# Shaping a nanobody against Stefin-2

A tyrosine sits on a strand of Stefin-2, offering a binder both a flat ring and a polar hydroxyl. The surrounding site is similarly mixed, with nonpolar side chains bordered by loops that carry charges.

The target sequence: MTEYTRKIKGGLSEARPATSEIQEIADKVRPLLEEKTNEKYEKFKAIEYKVQVVQGLNYFIKMNVGRGCYLHINVLSGISSENDLELTGYQTNKAKNDELTYF

The starting nanobody: EVQLVESGGGVVQPGGSLRLSCAASGFTSKYTLMSWVRQAPGKGPEWVSSIIVKINFGLYADSVKGRFTISRDNSKNTLYLQMNSLRPEDTALYYCAKETLARLGGADYSSQGTLVTVSS

A model of the two together, with the target as the first chain:
């Protein structure tokens, strides 16, 4: 039992194209991101993501914010409700082809 | 009360395909991990694949990557396992299990199992 659980936990996934579910997550943390970066993004499109299973889900999402600009956000989703999202970090000034990493 | 009912097992030749289904009822939580686990005769349980329900994201054991695909019907709360390029070592009782992301390490619920036999 515990052996296969360890295979699920802890690893950062391969990158996958963003889905509507990932866009919803990004949209929920968007106001806080805009406050922290002091920006009002006209475009806020999730491009791809990686996910890590913890006691919850830890997302790393690449966002296209327009004008050839990208940023990476880290969002921690808790286990109890959709209101349990935390913007835990971000990296601005990313290029389109910059790889999502743990941060 | 949670119920998991699987189907789709049978006998198939090596190289063949089968699709397993697991109908789930009694829960709707997005914070669920659903899994396929198999047990070959005389062996312990082996994790095959899981899906993170909230984001429809599949995870696979190395032994089945590229051959098996886990999926879920968003409207029916039904879990699937598409098994392609089957090998004799895939012969096992396959069952589905449900657990919450908060309590990884043991399924909250599991089904009884459906037998898959891959014979040459």
């Amino acid at each position: 039992m515990t052996e296969y659980t360890r295979k699920i936990k802890g690893g950062l996934s391969e990158a996958r194209p963003a889905t509507s579910e990932i866009q919803e997550i990004a949209d929920k943390v968007r106001p806080l991101l805009e406050e922290k970066t002091n920006e009002k993004y006209e475009k806020f499109k999730a491009i791809e993501y990686k996910v890590q299973v913890v006691q919850g889900l830890n997302y790393f999402i690449k966002m296209n914010v327009g004008r050839g600009c990208y940023l990476h956000i880290n969002v921690l989703s808790g286990i109890s409700s959709e209101n349990d999202l935390e913007l835990t970090g971000y990296q601005t000034n990313k290029a389109k082809n910059d790889e999502l990493t743990y941060f | 009360e949670v119920q998991l009912v699987e189907s789709g097992g049978g006998v198939v030749q090596p190289g063949g395909s089968l699709r397993l289904s697991c109908a789930a009822s009694g829960f709707t939580s997005k914070y669920t991990l659903m899994s396929w686990v198999r047990q070959a005769p005389g062996k312990g349980p082996e994790w095959v694949s899981s899906i993170i329900v909230k984001i429809n994201f599949g995870l696979y054991a190395d032994s089945v990557k590229g051959r098996f695909t886990i999926s879920r019907d968003n409207s029916k709360n039904t879990l699937y396992l598409q098994m392609n390029s089957l090998r004799p070592e895939d012969t096992a009782l396959y069952y589905c299990a449900k657990e919450t992301l908060a309590r990884l390490g043991g399924a909250d619920y599991s089904s009884q199992g459906t037998l898959v036999t891959v014979s040459s």

Every structure here is generated by a model, and every binding effect is predicted from those structures rather than measured. Numbering runs sequentially along each chain, without an antibody scheme. Each variant edits the incumbent, the best nanobody so far.

## 1. F57R

Binder F57 rests against target S13, R16, Y49 and V51. Can arginine take its place?

The variant is predicted to bind far more weakly, with no reliable placement on the target. Trading a ring for a positive charge beside target R16 probably costs packing and adds repulsion.

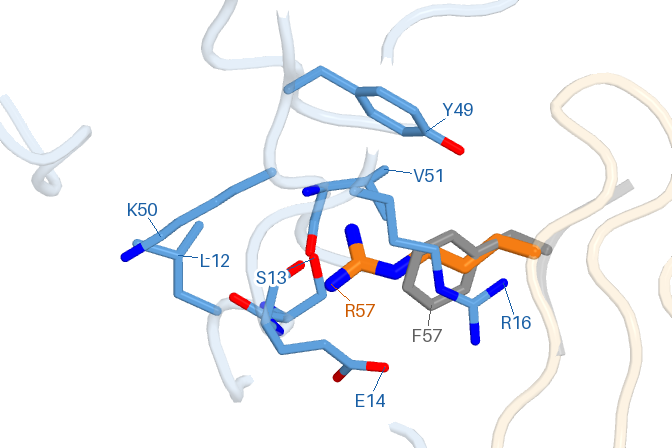
F57R laid onto the incumbent's pose, with the old side chain gray, the new one orange and target residues, including R16, Y49 and V51, blue. In every panel, a dashed line is a polar contact in that particular model; the text goes by what most predictions agree on, which may be fewer bonds.

## 2. Y31F+A102K

Binder Y31 touches target I79 and S81, hydrogen-bonding to the latter's backbone, while A102 also meets I79. What comes of removing a hydroxyl and adding a lysine?

Predicted binding is about the same. F31 lies against target S81 and E82, and K102 only grazes Q55, I79 and S80. The lost hydrogen bond seems dispensable, unless the edits offset each other.

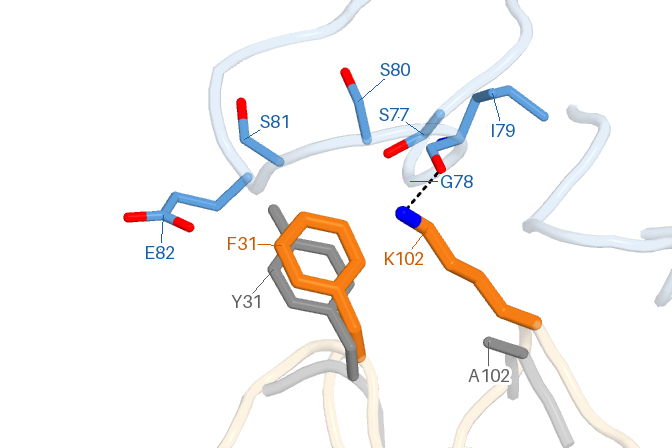
Y31F+A102K beside the target stretch from S77 to E82.

## 3. K54L

Binder K54 leans on target L57. How does leucine compare?

The variant is expected to bind about as tightly. The nanobody shifts, bringing L54 against target E21 and I25, and binder K30 switches its salt bridge from target E82 to E24. Gains and losses apparently cancel.

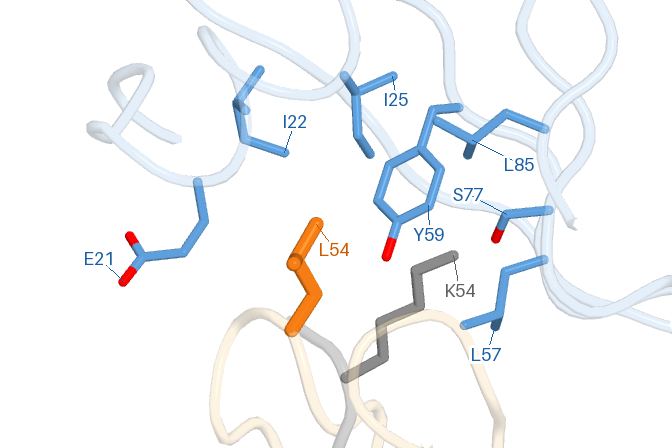
K54L with target E21, I25 and L57.

## 4. F57E+G105Q

Binder F57 lies against target R16 and Y49, while G105 skims M1, T2 and T5. What if they become glutamate and glutamine?

Far weaker binding is predicted, and no dependable pose emerges. An acid might seem to suit target R16, but it probably cannot replace the ring's packing. The glutamine may contribute too.

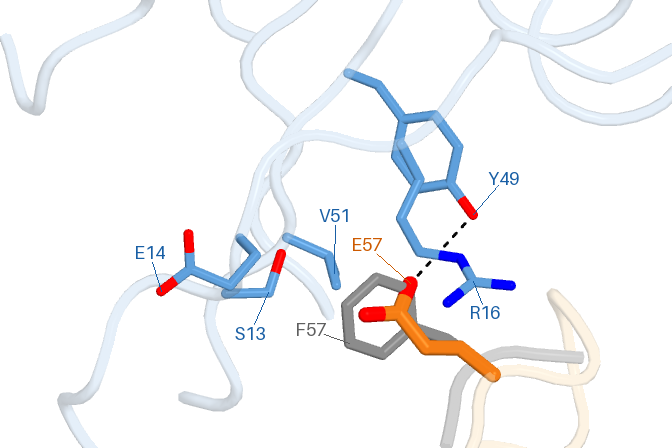
F57E near target R16, Y49 and V51.

## 5. F57E+G105T

Suppose glutamate again replaces the ring beside target Y49, but threonine replaces the glycine near the target's N-terminus. Does the answer change?

This variant is predicted to bind more weakly than the incumbent, and its placement is uncertain. The drop is smaller, but the shared edit casts suspicion on F57E.

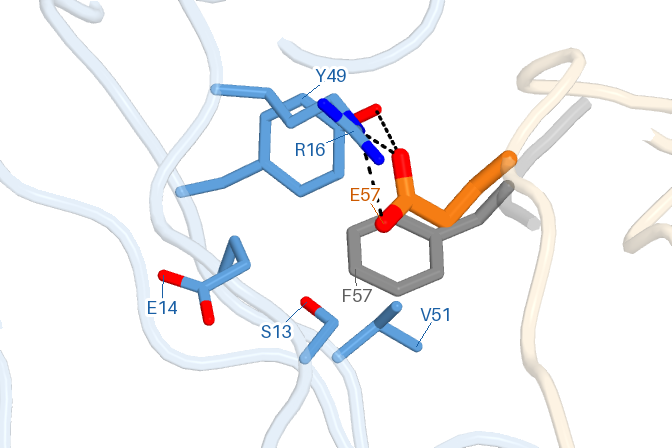
F57E among target S13, R16, Y49 and V51.

## 6. F57H+L104R

Binder F57 still meets target R16, Y49 and V51, and L104 touches K9. What do histidine and arginine do here?

The pair is predicted to bind more tightly and becomes the incumbent. H57 keeps those ring contacts and hydrogen-bonds to target Y49, while R104 finds no lasting partner. The pose shifts: binder E99 gains a salt bridge to target K9, binder R103 replaces Y31 against target I79, and binder K30 loses its bridge to target E82.

A compact polar ring plausibly suits this mixed surface, though neither edit can be credited alone.

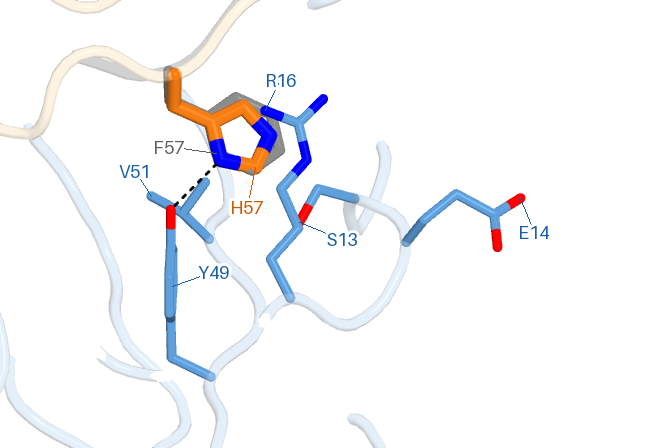
F57H with target R16, Y49 and V51.

## 7. Y31N+I55W

Binder Y31 now only brushes target S77, G78 and D84, whereas I55 nestles among I22, Y49, V51 and Y59. What follows from shrinking the first and enlarging the second?

Modelled binding is far weaker, without a trustworthy pose. Tryptophan may overfill the space that isoleucine occupies, although the asparagine could share the blame.

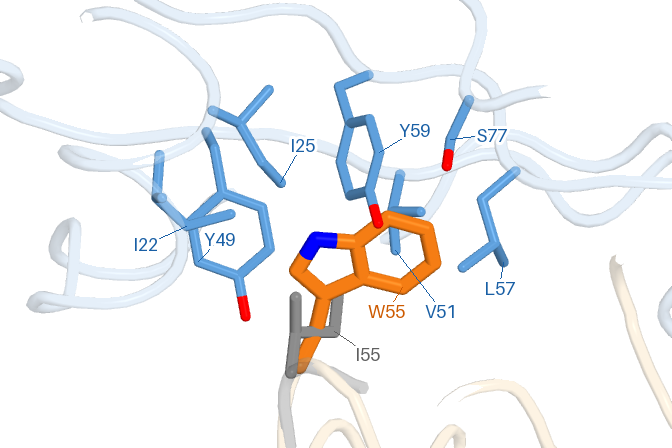
I55W laid onto the incumbent's pose, among target I22, Y49, V51 and Y59.

## 8. L33Q+H57Y

Binder L33 lightly meets target T5 and I8, and H57 hydrogen-bonds to Y49. Will an amide and a different polar ring serve?

The variant is predicted to bind far more weakly and cannot be placed reliably. Tyrosine may be too long, or glutamine too polar beside target I8.

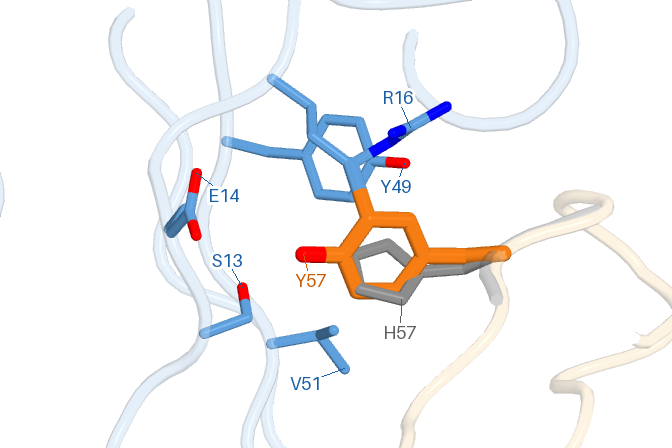
H57Y beside target R16, Y49 and V51.

## 9. S35M+E99T

Binder S35 grazes target T5, while E99 hydrogen-bonds to T5 and pairs with K9. How do methionine and threonine fare?

Predicted binding weakens greatly, leaving no convincing pose. Threonine cannot preserve the salt bridge, and methionine may crowd the target's N-terminal segment. Either could explain the drop.

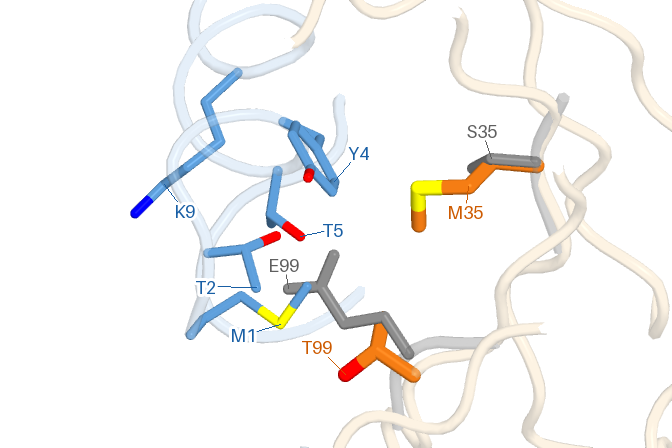
S35M+E99T with target Y4, T5 and K9.

## 10. L101F+Y109R

Binder L101 sits against target L57, and Y109 has no regular partner. Does a ring at the first position and a charge at the second matter?

Computed binding is essentially unchanged. F101 spreads across target V53, G56 and L57, while R109 stays unengaged. Touching more of the target need not improve a design.

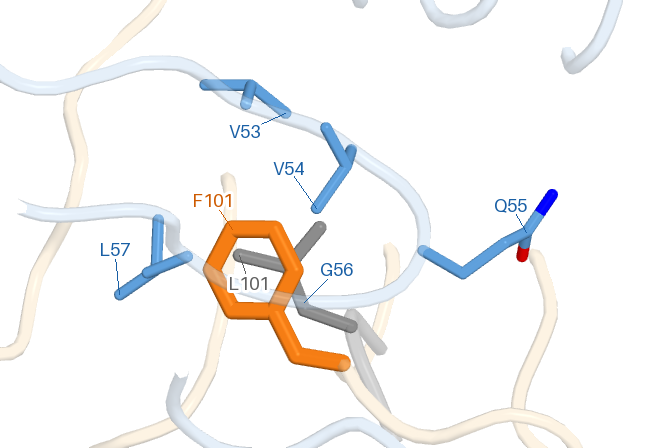
L101F next to target V53, G56 and L57.

## 11. Y31M

Binder Y31 remains in glancing contact with target S77, G78 and D84. What does a flexible methionine do?

Alone, this edit is predicted to tighten binding, and it is carried forward. M31 settles against target G56, L57 and E82, probably because its chain can bend onto a surface that the rigid ring misses.

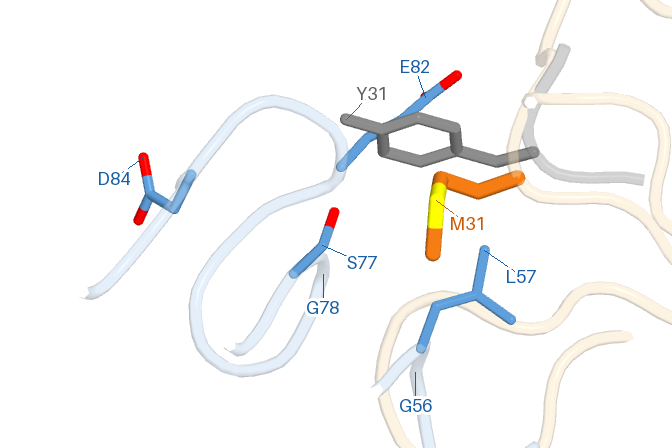
Y31M with target G56, L57, S77 and E82.

## 12. L33M+H57A

In this incumbent, binder L33 contacts target T5 and I8, and H57 hydrogen-bonds to R16 and Y49 while touching V51. Can methionine and alanine stand in?

The result is predicted to bind more weakly. M33 keeps target I8, but A57 scarcely reaches R16 and Y49. Binder I52 and L59 also lose target V53 and I8, respectively. The missing ring and its bonds are a likely cause, though not an isolated one.

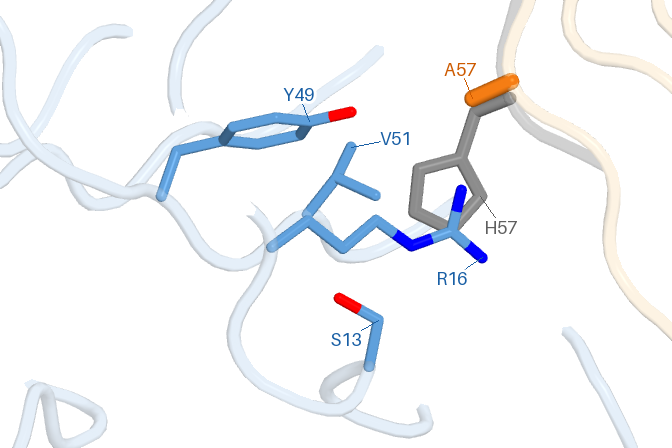
H57A facing target R16, Y49 and V51.

## 13. S35T+L101T

Binder S35 skims target T5, while L101 covers V53 and L57 and shares a backbone hydrogen bond with G56. What if both become threonine?

Much weaker binding is predicted. Neither threonine holds a steady contact, the nanobody shifts, and binder M31 loses target G56, L57 and E82. Leucine may anchor this region in a way that short, polar threonine cannot, although S35T could also matter.

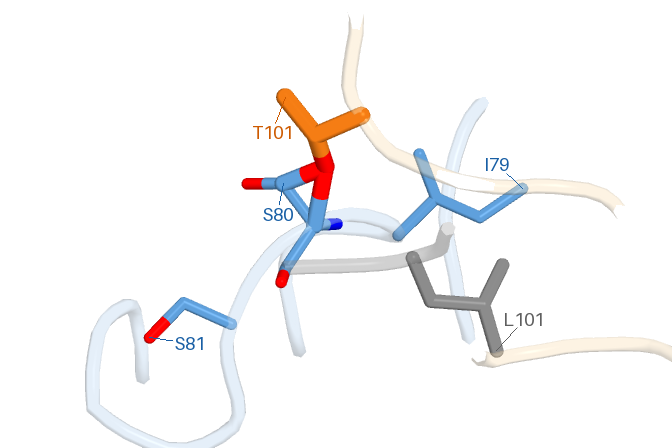
L101T with the old binder laid onto the new pose, near target I79, S80 and S81.

## 14. M31Y+G58P

Binder M31 touches target G56, L57 and E82, and the G58 backbone hydrogen-bonds to R16. What happens when tyrosine returns alongside a proline?

The variant is expected to bind more weakly. Y31 hydrogen-bonds to target S77 and the E82 backbone, and P58 rests on R16, but binder H57 loses its bond to that arginine. Undoing Y31M probably accounts for some of the loss, despite the new hydrogen bonds.

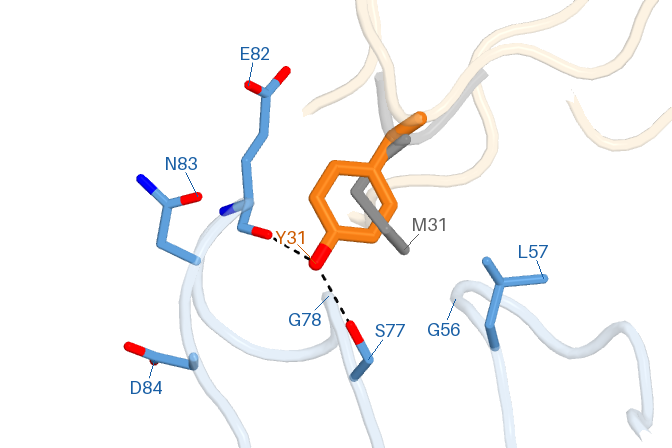
M31Y among target L57, S77, G78 and E82.

## 15. M31Q+I55W

Binder M31 lies against target L57, and I55 sits among I22, Y49, V51 and Y59. How do glutamine and tryptophan work together?

They are predicted to weaken binding greatly, with no credible pose. Both variants containing I55W fare badly, which suggests crowding, but each also puts an amide at binder position 31.

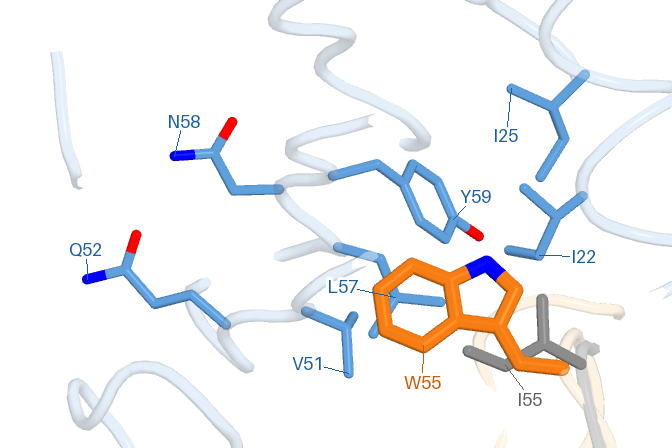
I55W laid onto the incumbent's pose, beside target I22, I25, V51 and Y59.

## 16. G58D+A107P

Binder G58 holds target R16 through its backbone, and A107 has no consistent contact. What do aspartate and proline bring?

This variant is predicted to bind more tightly and takes over as incumbent. D58 keeps the backbone bond and adds a salt bridge to target R16, while P107 remains unengaged. Binder H57 and E99 lose hydrogen bonds to target R16 and T5, respectively, and binder K54 leaves target L57. The new charge pair plausibly outweighs these losses, though proline might help by stiffening its loop.

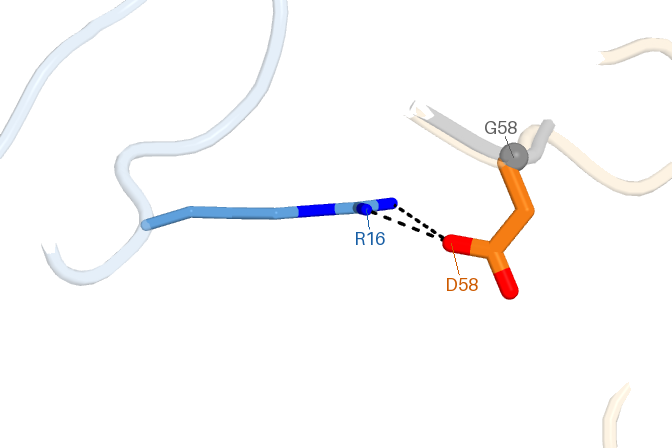
G58D beside target R16.

## 17. S50R

Binder S50 only just reaches target T5 and I8. What does a long arginine make of that gap?

Predicted binding is far weaker. R50 touches target I8 and V53 and hydrogen-bonds to the I8 backbone. However, binder L33 and L59 both lose I8, and binder R103 loses its backbone bond to target G78. The arginine seems to make its contacts at the expense of existing ones.

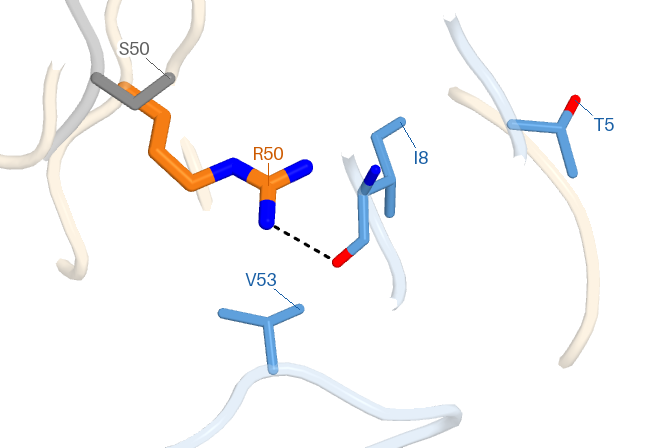
S50R with target T5, I8 and V53.

## 18. T28I+A102R

Binder T28 lacks a stable partner, while A102 touches target E82 and bonds backbone to backbone with Q55. Do larger side chains change things?

Expected binding stays about level, so the incumbent stands. I28 remains unengaged, and R102 merely brushes the target loops around Q55 and S80. Binder E99 regains its bond to target T5 while binder L59 loses target I8, perhaps an even trade.

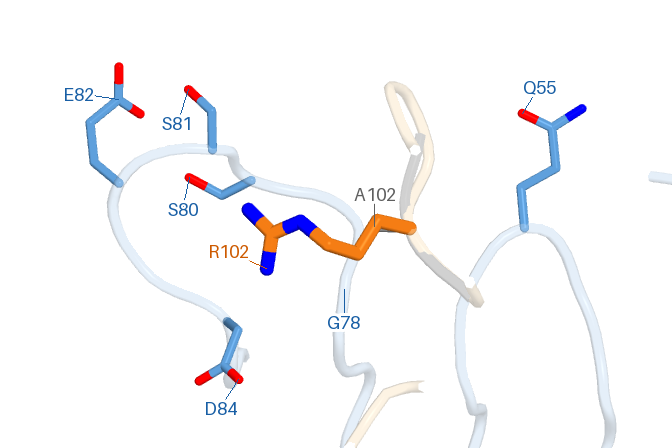
A102R near target Q55, S80 and E82.

## What this target wants

The best design is variant 16, carrying Y31M+F57H+G58D+L104R+A107P. It is predicted to bind far more tightly than the start, with moderate confidence in its modelled interface.

Its sequence: EVQLVESGGGVVQPGGSLRLSCAASGFTSKMTLMSWVRQAPGKGPEWVSSIIVKINHDLYADSVKGRFTISRDNSKNTLYLQMNSLRPEDTALYYCAKETLARRGGPDYSSQGTLVTVSS

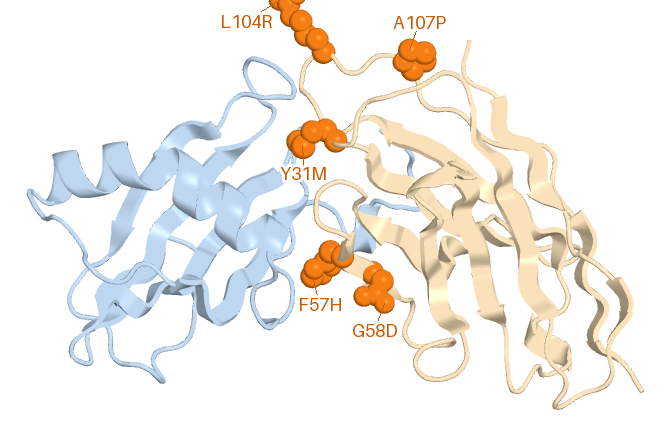
The final complex, with the target pale blue, the binder pale orange and side chains that differ from the start as orange spheres.

Around target Y49 and R16, the predictions favor histidine at binder position 57, to pack and hydrogen-bond, with aspartate at 58 to pair with the arginine. Each arrives with a companion edit, so their individual value is inferred.

Across the target's strands, they favor medium-sized nonpolar side chains: binder I55 against target V51 and Y59, and binder M31, I52 and L101 around target L57. Methionine at 31 is the only gain isolated by a single edit. Near the target's N-terminus, the favored design keeps binder L33, V37, W47 and L59 around target Y4 and I8, with binder E99 opposite target K9. Binder A102 and R103 hold the target loops largely through backbone bonds, and long basic side chains at 102 show no advantage.

The predictions argue against arginine at binder positions 50 and 57. With less certainty, because the edits come in pairs, they also disfavor glutamate, alanine or tyrosine at 57, tryptophan at 55, and threonine in place of the acid at 99 or the leucine at 101.